# Antibody Fv edits at a lysine-rich helical site on a sulfur acceptor

One tyrosine stands out at this site: it lies among lysine-bearing helices, and both antibody chains touch it in the starting design. It belongs to the sulfur acceptor for SufS cysteine desulfurase from Candidatus Karelsulcia muelleri. The binder is an antibody Fv. Structures and outcomes alike are computed here; nothing has been measured.

Target sequence: MKTLLKKEQRTLILLYYLKKKKILYNYLITLGNKINFYKPKFINKKNILNGCKSQLWLGFLYKKRKIYVFSYSNSILIMGFSFLITKIYSNNFPIDIINHKTSLSYNSLLSELFSYNRTNTIKFILNKIKQEALKYLI

Starting design: VH: EVKLVESGGGLVQPGGSLKLSCAASGITFSDYSMSWVRQTPEKRLEWVAYINQDGSKKYYPDTVKGRFTISRDNAKNSLYLQMSSLRSEDTAMYYCARLDDPVVGFEVLDVWGAGTTVTVSS VL: DIQMTQSPSSLSASLGGKVTITCKASQDIYLIIAWYQHKPGKGPRLLIQYDAILEPDIPSRFTGSGSGRDYSFSISNLEPEDIAIYYCLQYVSLWTFGGGTQLEIK

Structure prediction before any mutation:
């Protein structure tokens, strides 16, 4: 079983390697094109993340005491981004999501890998996921 | 320790049927997508079936589509491959394999069993 | 479908030496390639994923590199237990293996 911390660490190591090889955005676009979503039921005004340039929706499913996180965007690049982030947090117990702390070194690494706008989108996604997890604490 | 054990191989005539099984242990089986991969007598590896965690998605290459069916029983930690209309070119060592997706959306075959032999000859 | 052309089909090399195996994809695969070792009587063993990332407990004498459509796998300081068949795998779109390379040690 992979922990949330382990999934995050492995993902960041890979993203850094892809950045060094100068193919990070090609990889994200390829990933976004591979993800074949029907227009999901969570595409509505309540689930939209307000953004100036691209629309992004988050959906959540709570099953067997675990949270599953889904995303959709009409931007292929944002679809790739959001998939990576939601995949790290999906299939985890709410308490593990809430207790997870991203260190300052991970925040610095995110800034090294991504533009300012992309980094803010990632942080916003993380905040929404934690807000959702709080709803299932009992 | 993760362990995958295949069974159900044997000798079968062309046009026949055979069902392979794979018993998984040491993991939460329902958390993982699974595949069957075969090694031909010429030592080529060929992916032949994919099933996701809850069985809602199944994929096959054209070489076996319509003849092979992958299934899983998560309560029994078991994976299956139903093979029908078997041909001589289906003769191979069949491996059960676990897929790992380290949160980057592309699944690699990270754990394999030791295989079970299927021989299709007259 | 993505084709993987692996070369050579067989190799013979001396203990302590170095060998290199190549795979060429029919299209760009963005480092989404893995390398396997297969010995008789066992299942294939994953050595490397994402071009160059070693699996746990795999010695650093196994290396991968490449870009675009062209990828290499090398074994340095060859040991007797390295006698095996080696395969590349693309996993960007479904799963396609290279034809395999039999390594023998003289």
């Amino acid at each position: 079983m992979k922990t949330l911390l382990k999934k995050e660490q492995r993902t960041l190591i890979l993203l850094y390697y892809l950045k060094k090889k100068k193919i990070l955005y090609n990889y994200l676009i390829t990933l976004g094109n591979k993800i074949n979503f029907y227009k999901p039921k969570f595409i509505n005004k309540k689930n939209i993340l307000n953004g100036c340039k691209s629309q992004l929706w988050l959906g959540f499913l709570y099953k067997k005491r675990k949270i599953y996180v889904f995303s959709y965007s009409n931007s292929i690049l944002i679809m790739g981004f959001s998939f990576l982030i939601t995949k790290i947090y999906s299939n985890n117990f709410p308490i593990d999501i809430i207790n997870h702390k991203t260190s300052l070194s991970y925040n610095s690494l995110l800034s090294e890998l991504f533009s300012y706008n992309r980094t803010n989108t990632i942080k916003f996604i993380l905040n929404k996921i934690k807000q959702e997890a709080l709803k299932y604490l009992i | 320790e993760v362990k995958l054990v295949e069974s159900g191989g044997g000798l079968v005539q062309p046009g026949g049927s055979l069902k392979l099984s794979c018993a998984a242990s040491g993991i939460t089986f329902s958390d993982y997508s699974m595949s069957w991969v075969r090694q031909t007598p010429e030592k080529r590896l060929e992916w032949v079936a994919y099933i996701n965690q809850d069985g809602s998605k199944k994929y096959y290459p054209d070489t076996v589509k319509g003849r092979f069916t992958i299934s899983r029983d998560n309560a029994k930690n078991s994976l299956y491959l139903q093979m029908s209309s078997l041909r001589s070119e289906d003769t191979a060592m069949y491996y059960c394999a676990r897929l790992d997706d380290p949160v980057v959306g592309f699944e690699v075959l990270d754990v394999w069993g030791a295989g079970t032999t299927v021989t299709v000859s007259s | 479908d993505i084709q993987m052309t692996q070369s050579p089909s067989s190799l013979s090399a001396s203990l302590g030496g170095k060998v290199t195996i190549t795979c060429k994809a029919s299209q760009d695969i963005y480092l989404i390639i893995a390398w396997y070792q297969h010995k008789p009587g066992k299942g294939p063993r994953l050595l490397i994923q994402y071009d160059a990332i070693l699996e746990p407990d795999i010695p650093s004498r196994f290396t991968g590199s490449g870009s675009g459509r062209d990828y290499s796998f090398s074994i340095s300081n060859l040991e007797p237990e390295d006698i095996a068949i080696y395969y590349c795998l693309q996993y960007v779109s479904l799963w396609t293996f290279g034809g395999g390379t039999q390594l023998e040690i003289k």

Numbering is sequential along each chain. Binder residues carry the prefix H: or L:, and target residues carry none. The shared tyrosine is Y27. H:F106 packs on it beside T30, L31 and K34, L:I32 also packs on it, and the backbone of H:V104 hydrogen-bonds to it. Around this center, H:D100 and H:D101 form salt bridges with K2 and K87, while L:L31, L:D51 and L:A52 meet Y17. Each trial edits the incumbent, the best design so far, and only a better-ranked variant replaces it.

## 1. H:F106->Q with L:D51->F

Trial 1 applies H:F106->Q in CDR-H3 and L:D51->F in CDR-L2. The modelled interface deteriorates sharply, and the incumbent stays. H:F106 packs on Y27, T30, L31 and K34; L:D51 hydrogen-bonds to Y17. The variant has no reliable modelled placement, so its new contacts are unknown. Polar glutamine probably fills the greasy role of phenylalanine poorly, though the two edits cannot be separated.

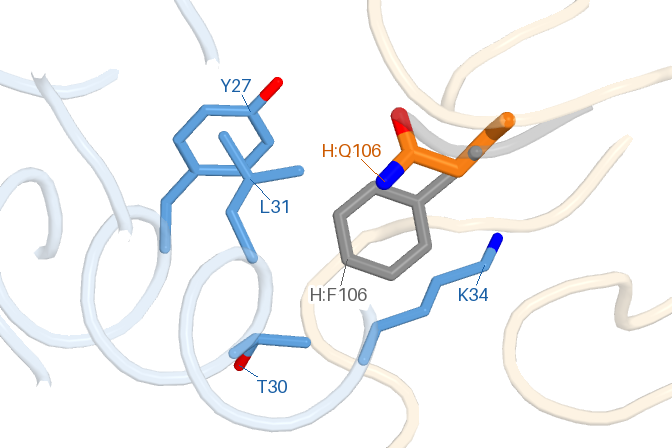
H:F106->Q near target residues Y27, T30, L31 and K34, with the old side chain gray, the new one orange and the target blue. In every panel, a dashed line is a polar contact in that particular model; the text follows the consensus of the predictions, so the two can differ.

## 2. L:L31->F with L:I32->V

Trial 2 changes two neighbors in CDR-L1, L:L31->F and L:I32->V. The variant is expected to be a much weaker binder, so the incumbent is kept. L:L31 packs on Y17, K21 and I23, and L:I32 on Y27. Both new side chains are still nonpolar, so a change of size or shape may be what hurts; the model gives no dependable pose to confirm it.

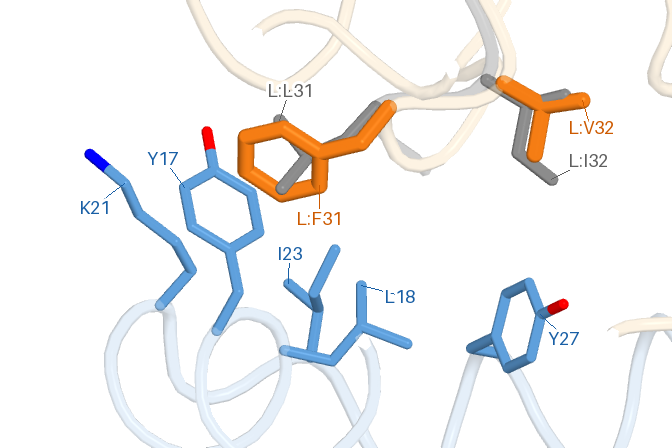
L:L31->F and L:I32->V near target residues Y17, L18, K21, I23 and Y27.

## 3. H:P102->W with H:F106->V

Trial 3 places H:P102->W and H:F106->V together in CDR-H3. Predicted affinity falls, and the incumbent remains. H:P102 only grazes R10 and T11, whereas H:F106 has broad contacts around Y27. Valine is smaller than phenylalanine and not aromatic, which may leave that area less filled. The variant's own contacts cannot be read with confidence.

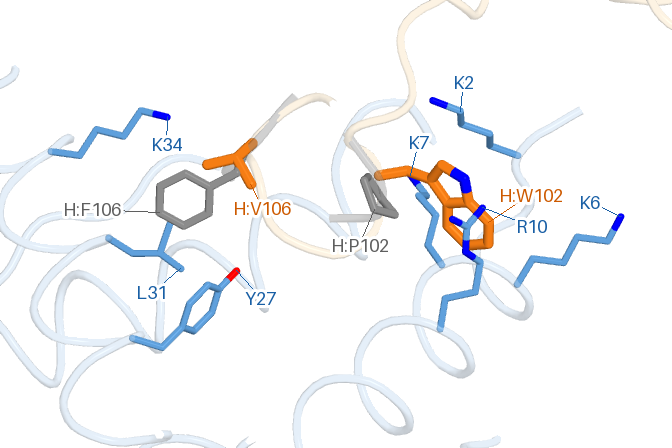
H:P102->W and H:F106->V near target residues K2, K6, K7, R10, Y27, L31 and K34.

## 4. L:I32->S with L:D51->L

Trial 4 pairs L:I32->S in CDR-L1 with L:D51->L in CDR-L2. It scores below the incumbent, which carries on. The first edit swaps a nonpolar side chain on Y27 for a small polar one; the second removes the acid that hydrogen-bonds to Y17. Each plausibly reverses the polarity its spot favors, but the variant's pose is too uncertain to show which matters.

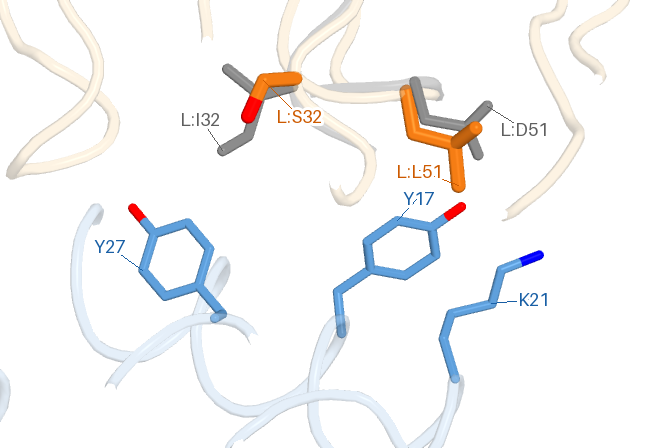
L:I32->S and L:D51->L, laid onto the earlier design's pose, near target residues Y17, K21 and Y27.

## 5. H:V103->Y with H:G105->L

Trial 5 enlarges two CDR-H3 positions through H:V103->Y and H:G105->L. By the model, the result is far less likely to bind, and the incumbent holds. H:V103 packs on K7, T11, K87 and I88; H:G105 lies lightly against L31, K34 and F83. Extra bulk may be hard to fit in a loop already against the target, an inference no trustworthy pose can test.

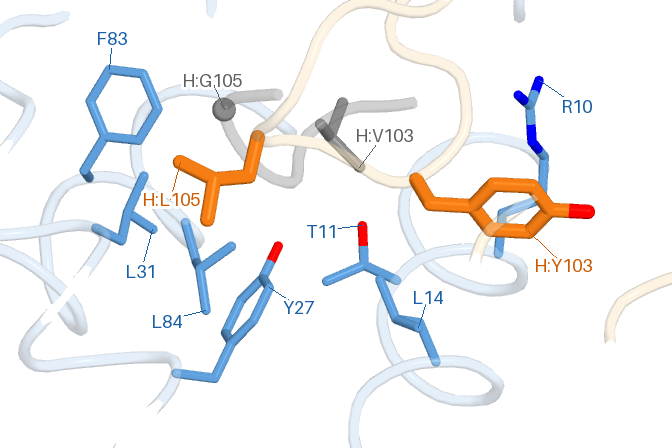
H:V103->Y and H:G105->L, laid onto the earlier design's pose, near target residues R10, T11, L14, Y27, L31, F83 and L84.

## 6. H:T28->I with L:Y30->W

Trial 6 combines H:T28->I in CDR-H1 with L:Y30->W in CDR-L1. The modelled interface is worse than the incumbent's, so neither edit is carried forward. H:T28 has no lasting target contact, while L:Y30 packs on N26 and T30. Bulkier, less polar tryptophan may suit those two polar residues less well, but its modelled position is unsure.

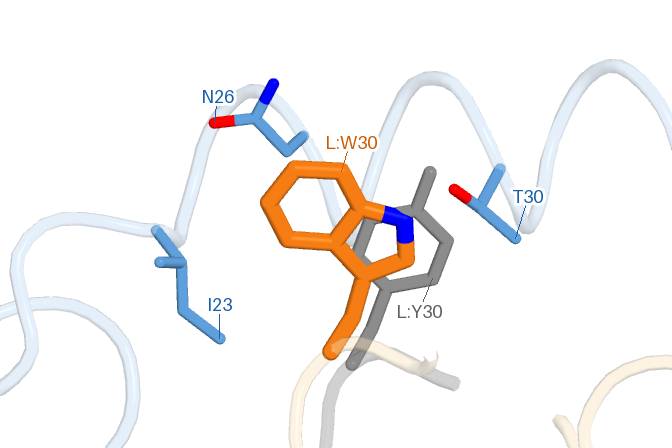
L:Y30->W near target residues I23, N26 and T30.

## 7. L:L31->Y with L:V92->I

Trial 7 brings L:L31->Y in CDR-L1 and L:V92->I in CDR-L3. Predicted affinity drops by a wide margin, leaving the incumbent in place. L:L31 packs on Y17, K21 and I23; L:V92 makes only slight contact with T30 and K34. Tyrosine is larger and more polar than leucine, which may disturb the packing, although the pair gives no firm pose and cannot be split.

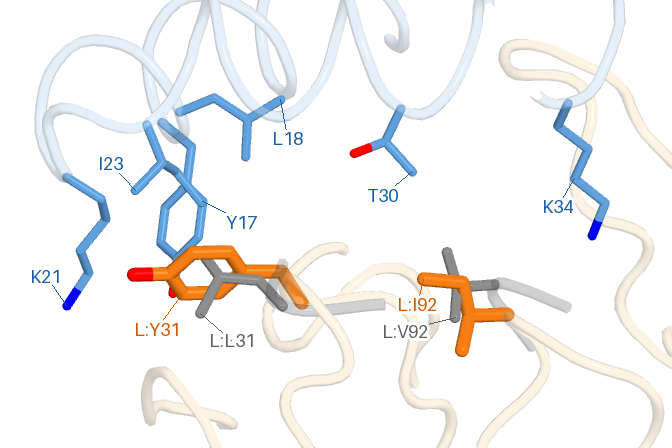
L:L31->Y and L:V92->I near target residues Y17, L18, K21, I23, T30 and K34.

## 8. H:D101->R with L:D51->I

Trial 8 joins H:D101->R in CDR-H3 to L:D51->I in CDR-L2. The variant ranks far below the incumbent, which stays. H:D101 forms a salt bridge with K87, and L:D51 hydrogen-bonds to Y17. Arginine turns an attraction to lysine into a likely repulsion. The loss of the second acid may add to this, and no confident structure tells them apart.

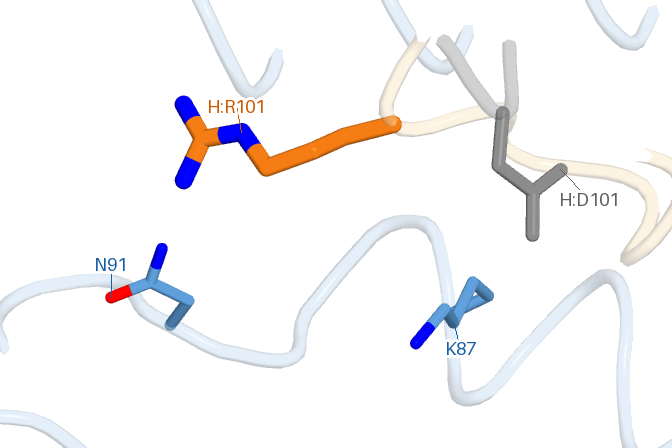
H:D101->R near target residues K87 and N91.

## 9. H:F106->V with L:A52->N

Trial 9 sets H:F106->V in CDR-H3 beside L:A52->N in CDR-L2. It is expected to bind much more weakly, and the incumbent is unchanged. H:F106 covers Y27, T30, L31 and K34, while L:A52 packs on Y17. The smaller valine again probably gives up contact area. Asparagine may contribute too, and the variant is not confidently placed.

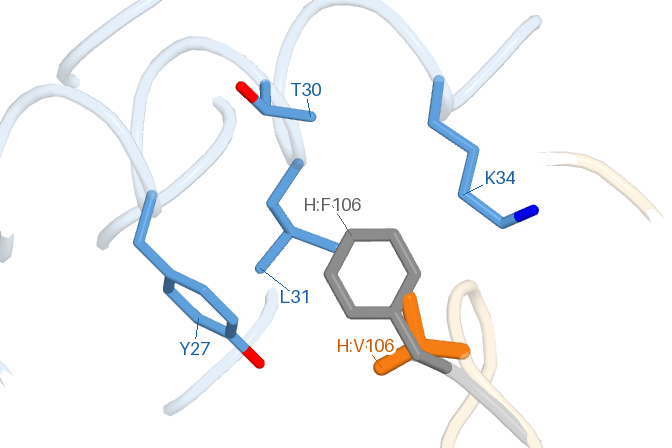
H:F106->V, laid onto the earlier design's pose, near target residues Y27, T30, L31 and K34.

## 10. H:Y32->F with L:A52->S

Trial 10 makes two small changes, H:Y32->F in CDR-H1 and L:A52->S in CDR-L2. Even so, the modelled interface deteriorates greatly, and the incumbent survives. H:Y32 just reaches M1; L:A52 packs on Y17. These contacts do not explain so large a loss from such modest chemistry, and the variant's pose is not settled enough to help.

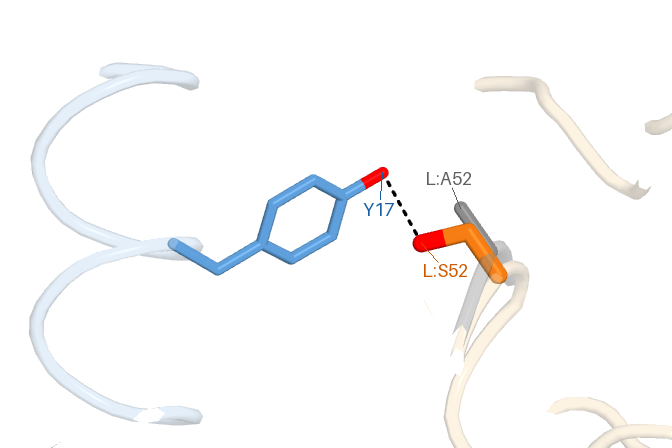
L:A52->S near target residue Y17.

## 11. H:P102->I with H:G105->E

Trial 11 edits CDR-H3 with H:P102->I and H:G105->E. The model makes this variant far less likely to bind, so the incumbent is retained. H:P102 sits at the margin of R10 and T11, and H:G105 near L31, K34 and F83. A charged glutamate may be poorly placed near L31 and F83, but the new contacts remain unresolved.

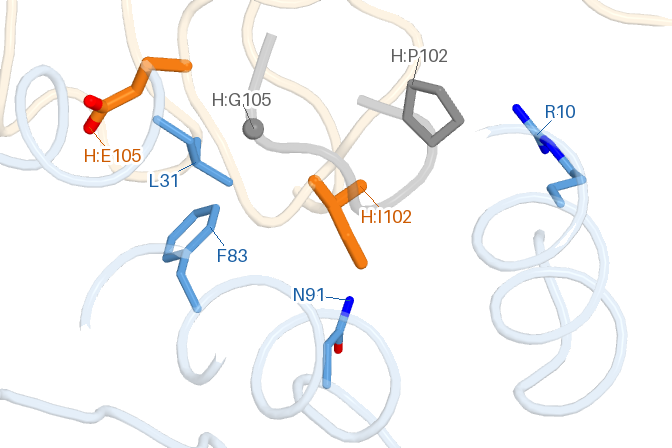
H:P102->I and H:G105->E, laid onto the earlier design's pose, near target residues R10, L31, F83 and N91.

## 12. H:D100->Y with L:A52->V

Trial 12 tests H:D100->Y in CDR-H3 and L:A52->V in CDR-L2. Predicted affinity falls steeply; the incumbent keeps its place. H:D100 forms a salt bridge with K2, and tyrosine lacks the negative charge needed for it. L:A52, which packs on Y17, becomes larger at the same time. Either change could matter, and the pose is unreliable.

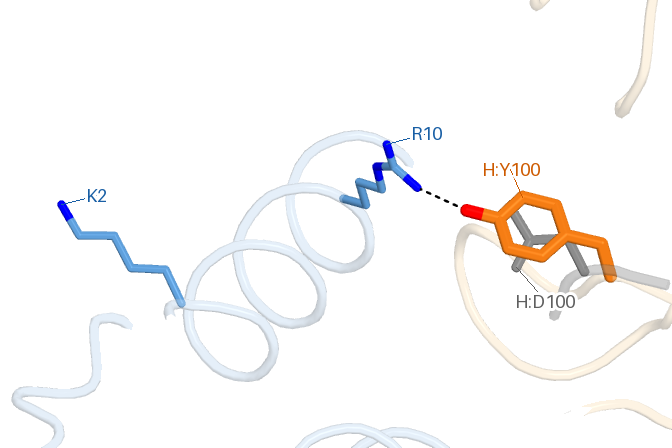
H:D100->Y near target residues K2 and R10.

## 13. H:P102->D with L:E55->Q

Trial 13 introduces H:P102->D in CDR-H3 and L:E55->Q in CDR-L2. The modelled interface improves, and this variant becomes the incumbent. Where proline only brushed R10, aspartate packs on it and forms a salt bridge, a plausible gain from opposite charges. L:55 has no steady contact before or after. Elsewhere L:D51 gains a salt bridge with K21, while L:A52 loses its packing on Y17 and the backbone of L:G66 its hydrogen bond to K21.

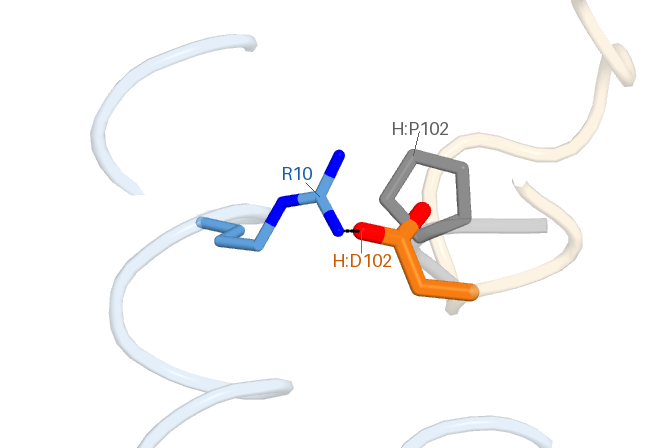
H:P102->D near target residue R10.

## 14. L:Y30->K with L:W95->P

Trial 14 adds L:Y30->K in CDR-L1 and L:W95->P in CDR-L3. The variant is expected to be a far stronger binder and takes over as the incumbent. L:K30 packs on N26 and T30 just as tyrosine did, and L:95 has no steady contact either way. H:V103 shifts from K7 and K87 to R10 and L14, H:V104 gains K7, and H:D102 loses its salt bridge with R10. These mixed changes do not account for the size of the gain.

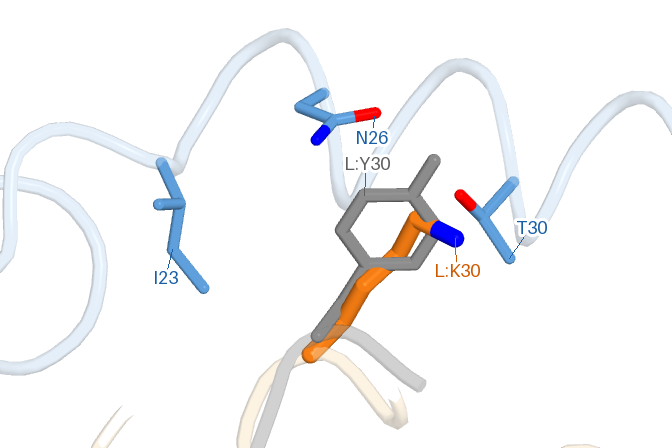
L:Y30->K near target residues I23, N26 and T30.

## 15. H:D31->G with H:D102->F

Trial 15 uses H:D31->G in CDR-H1 and H:D102->F in CDR-H3. It scores below the incumbent, which stays. Phenylalanine packs on R10, T11 and L14, where aspartate had only loose contacts. Yet glycine loses the hydrogen bond from H:D31 to N91, and H:V104 gives up K7, I88 and its backbone hydrogen bond to T11, gaining only F83. Those losses may outweigh the added packing.

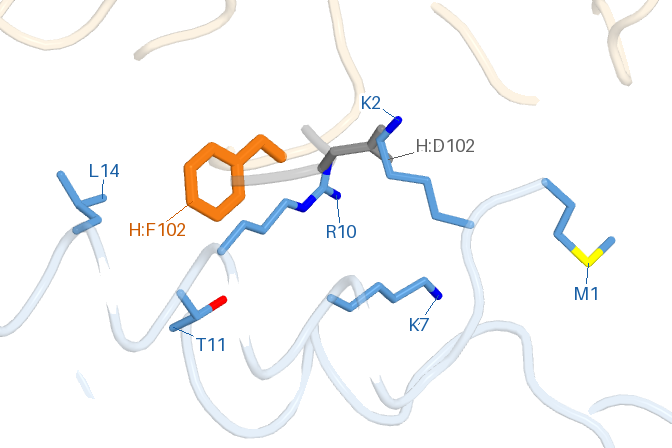
H:D102->F near target residues M1, K2, K7, R10, T11 and L14.

## 16. H:Y32->F with H:D100->N

Trial 16 applies H:Y32->F in CDR-H1 and H:D100->N in CDR-H3. The variant is predicted to bind about as well as the incumbent, which is kept. In this incumbent neither residue has a steady target contact, and neither replacement gains one. Losing a hydroxyl and a charge there plausibly costs little.

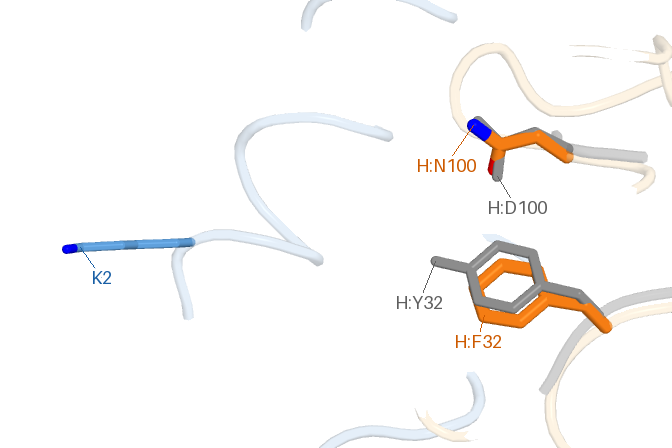
H:Y32->F and H:D100->N near target residue K2.

## 17. H:F106->D with L:Q55->N

Trial 17 pairs H:F106->D in CDR-H3 with L:Q55->N in CDR-L2. Predicted affinity falls drastically, and the incumbent is not replaced. H:F106 packs on Y27, T30, L31 and K34, whereas L:Q55 only skims R10. Small, charged aspartate probably cannot replace the broad nonpolar surface of phenylalanine, even with K34 nearby. The variant has no secure pose.

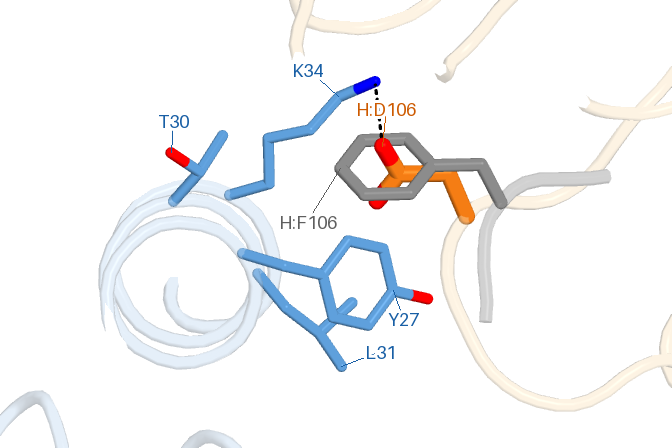
H:F106->D near target residues Y27, T30, L31 and K34.

## The best design

The overall best is the variant from trial 14, which carries H:P102->D, L:E55->Q, L:Y30->K and L:W95->P. It ranks far above the start, and its interface is modelled with confidence.

Final design: VH: EVKLVESGGGLVQPGGSLKLSCAASGITFSDYSMSWVRQTPEKRLEWVAYINQDGSKKYYPDTVKGRFTISRDNAKNSLYLQMSSLRSEDTAMYYCARLDDDVVGFEVLDVWGAGTTVTVSS VL: DIQMTQSPSSLSASLGGKVTITCKASQDIKLIIAWYQHKPGKGPRLLIQYDAILQPDIPSRFTGSGSGRDYSFSISNLEPEDIAIYYCLQYVSLPTFGGGTQLEIK

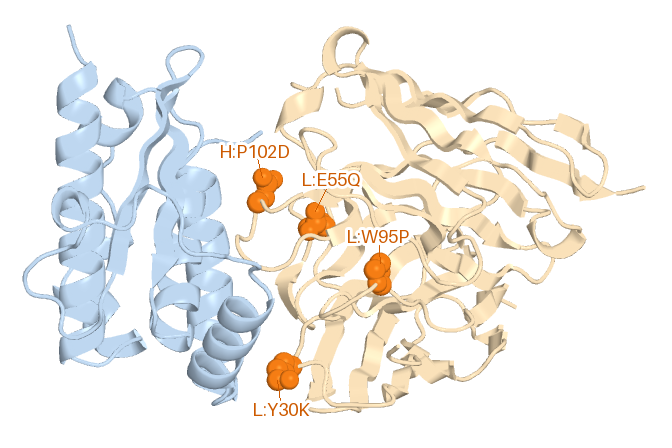
The whole final complex, with the target pale blue, the binder pale orange and the side chains that differ from the start shown as orange spheres.

## What this target wants from a binder

The predictions favor a large aromatic side chain at H:106, packed on Y27, T30, L31 and K34. Glutamine, valine and aspartate all accompany losses there, though always alongside another edit. Nearby, they favor keeping leucine at L:31 against Y17, K21 and I23, and isoleucine at L:32 against Y27.

Acids suit the basic parts of the site. In the final model H:D101 bridges K7 and K87, H:D31 hydrogen-bonds to N91, and L:D51 hydrogen-bonds to Y17. Replacing H:D101 with arginine, or L:D51 with a nonpolar residue, is best avoided, with the caution that no trial isolates either. Charge at H:100 seems dispensable once its contact with K2 is gone.

At H:102, aspartate is the only replacement that comes with a gain; tryptophan, isoleucine and phenylalanine all come with losses. Its salt bridge with R10 does not persist in the final model, so the reason stays open. Lysine at L:30 keeps the contacts with N26 and T30, but its share of the large gain cannot be separated from that of proline at L:95.

Finally, the predictions favor small residues where the loops lie close to the target: valine at H:103, glycine at H:105 and alanine at L:52. Every substitution tried at these positions accompanies a large predicted loss, but each arrives with a second edit, so these are cautions and not proven rules.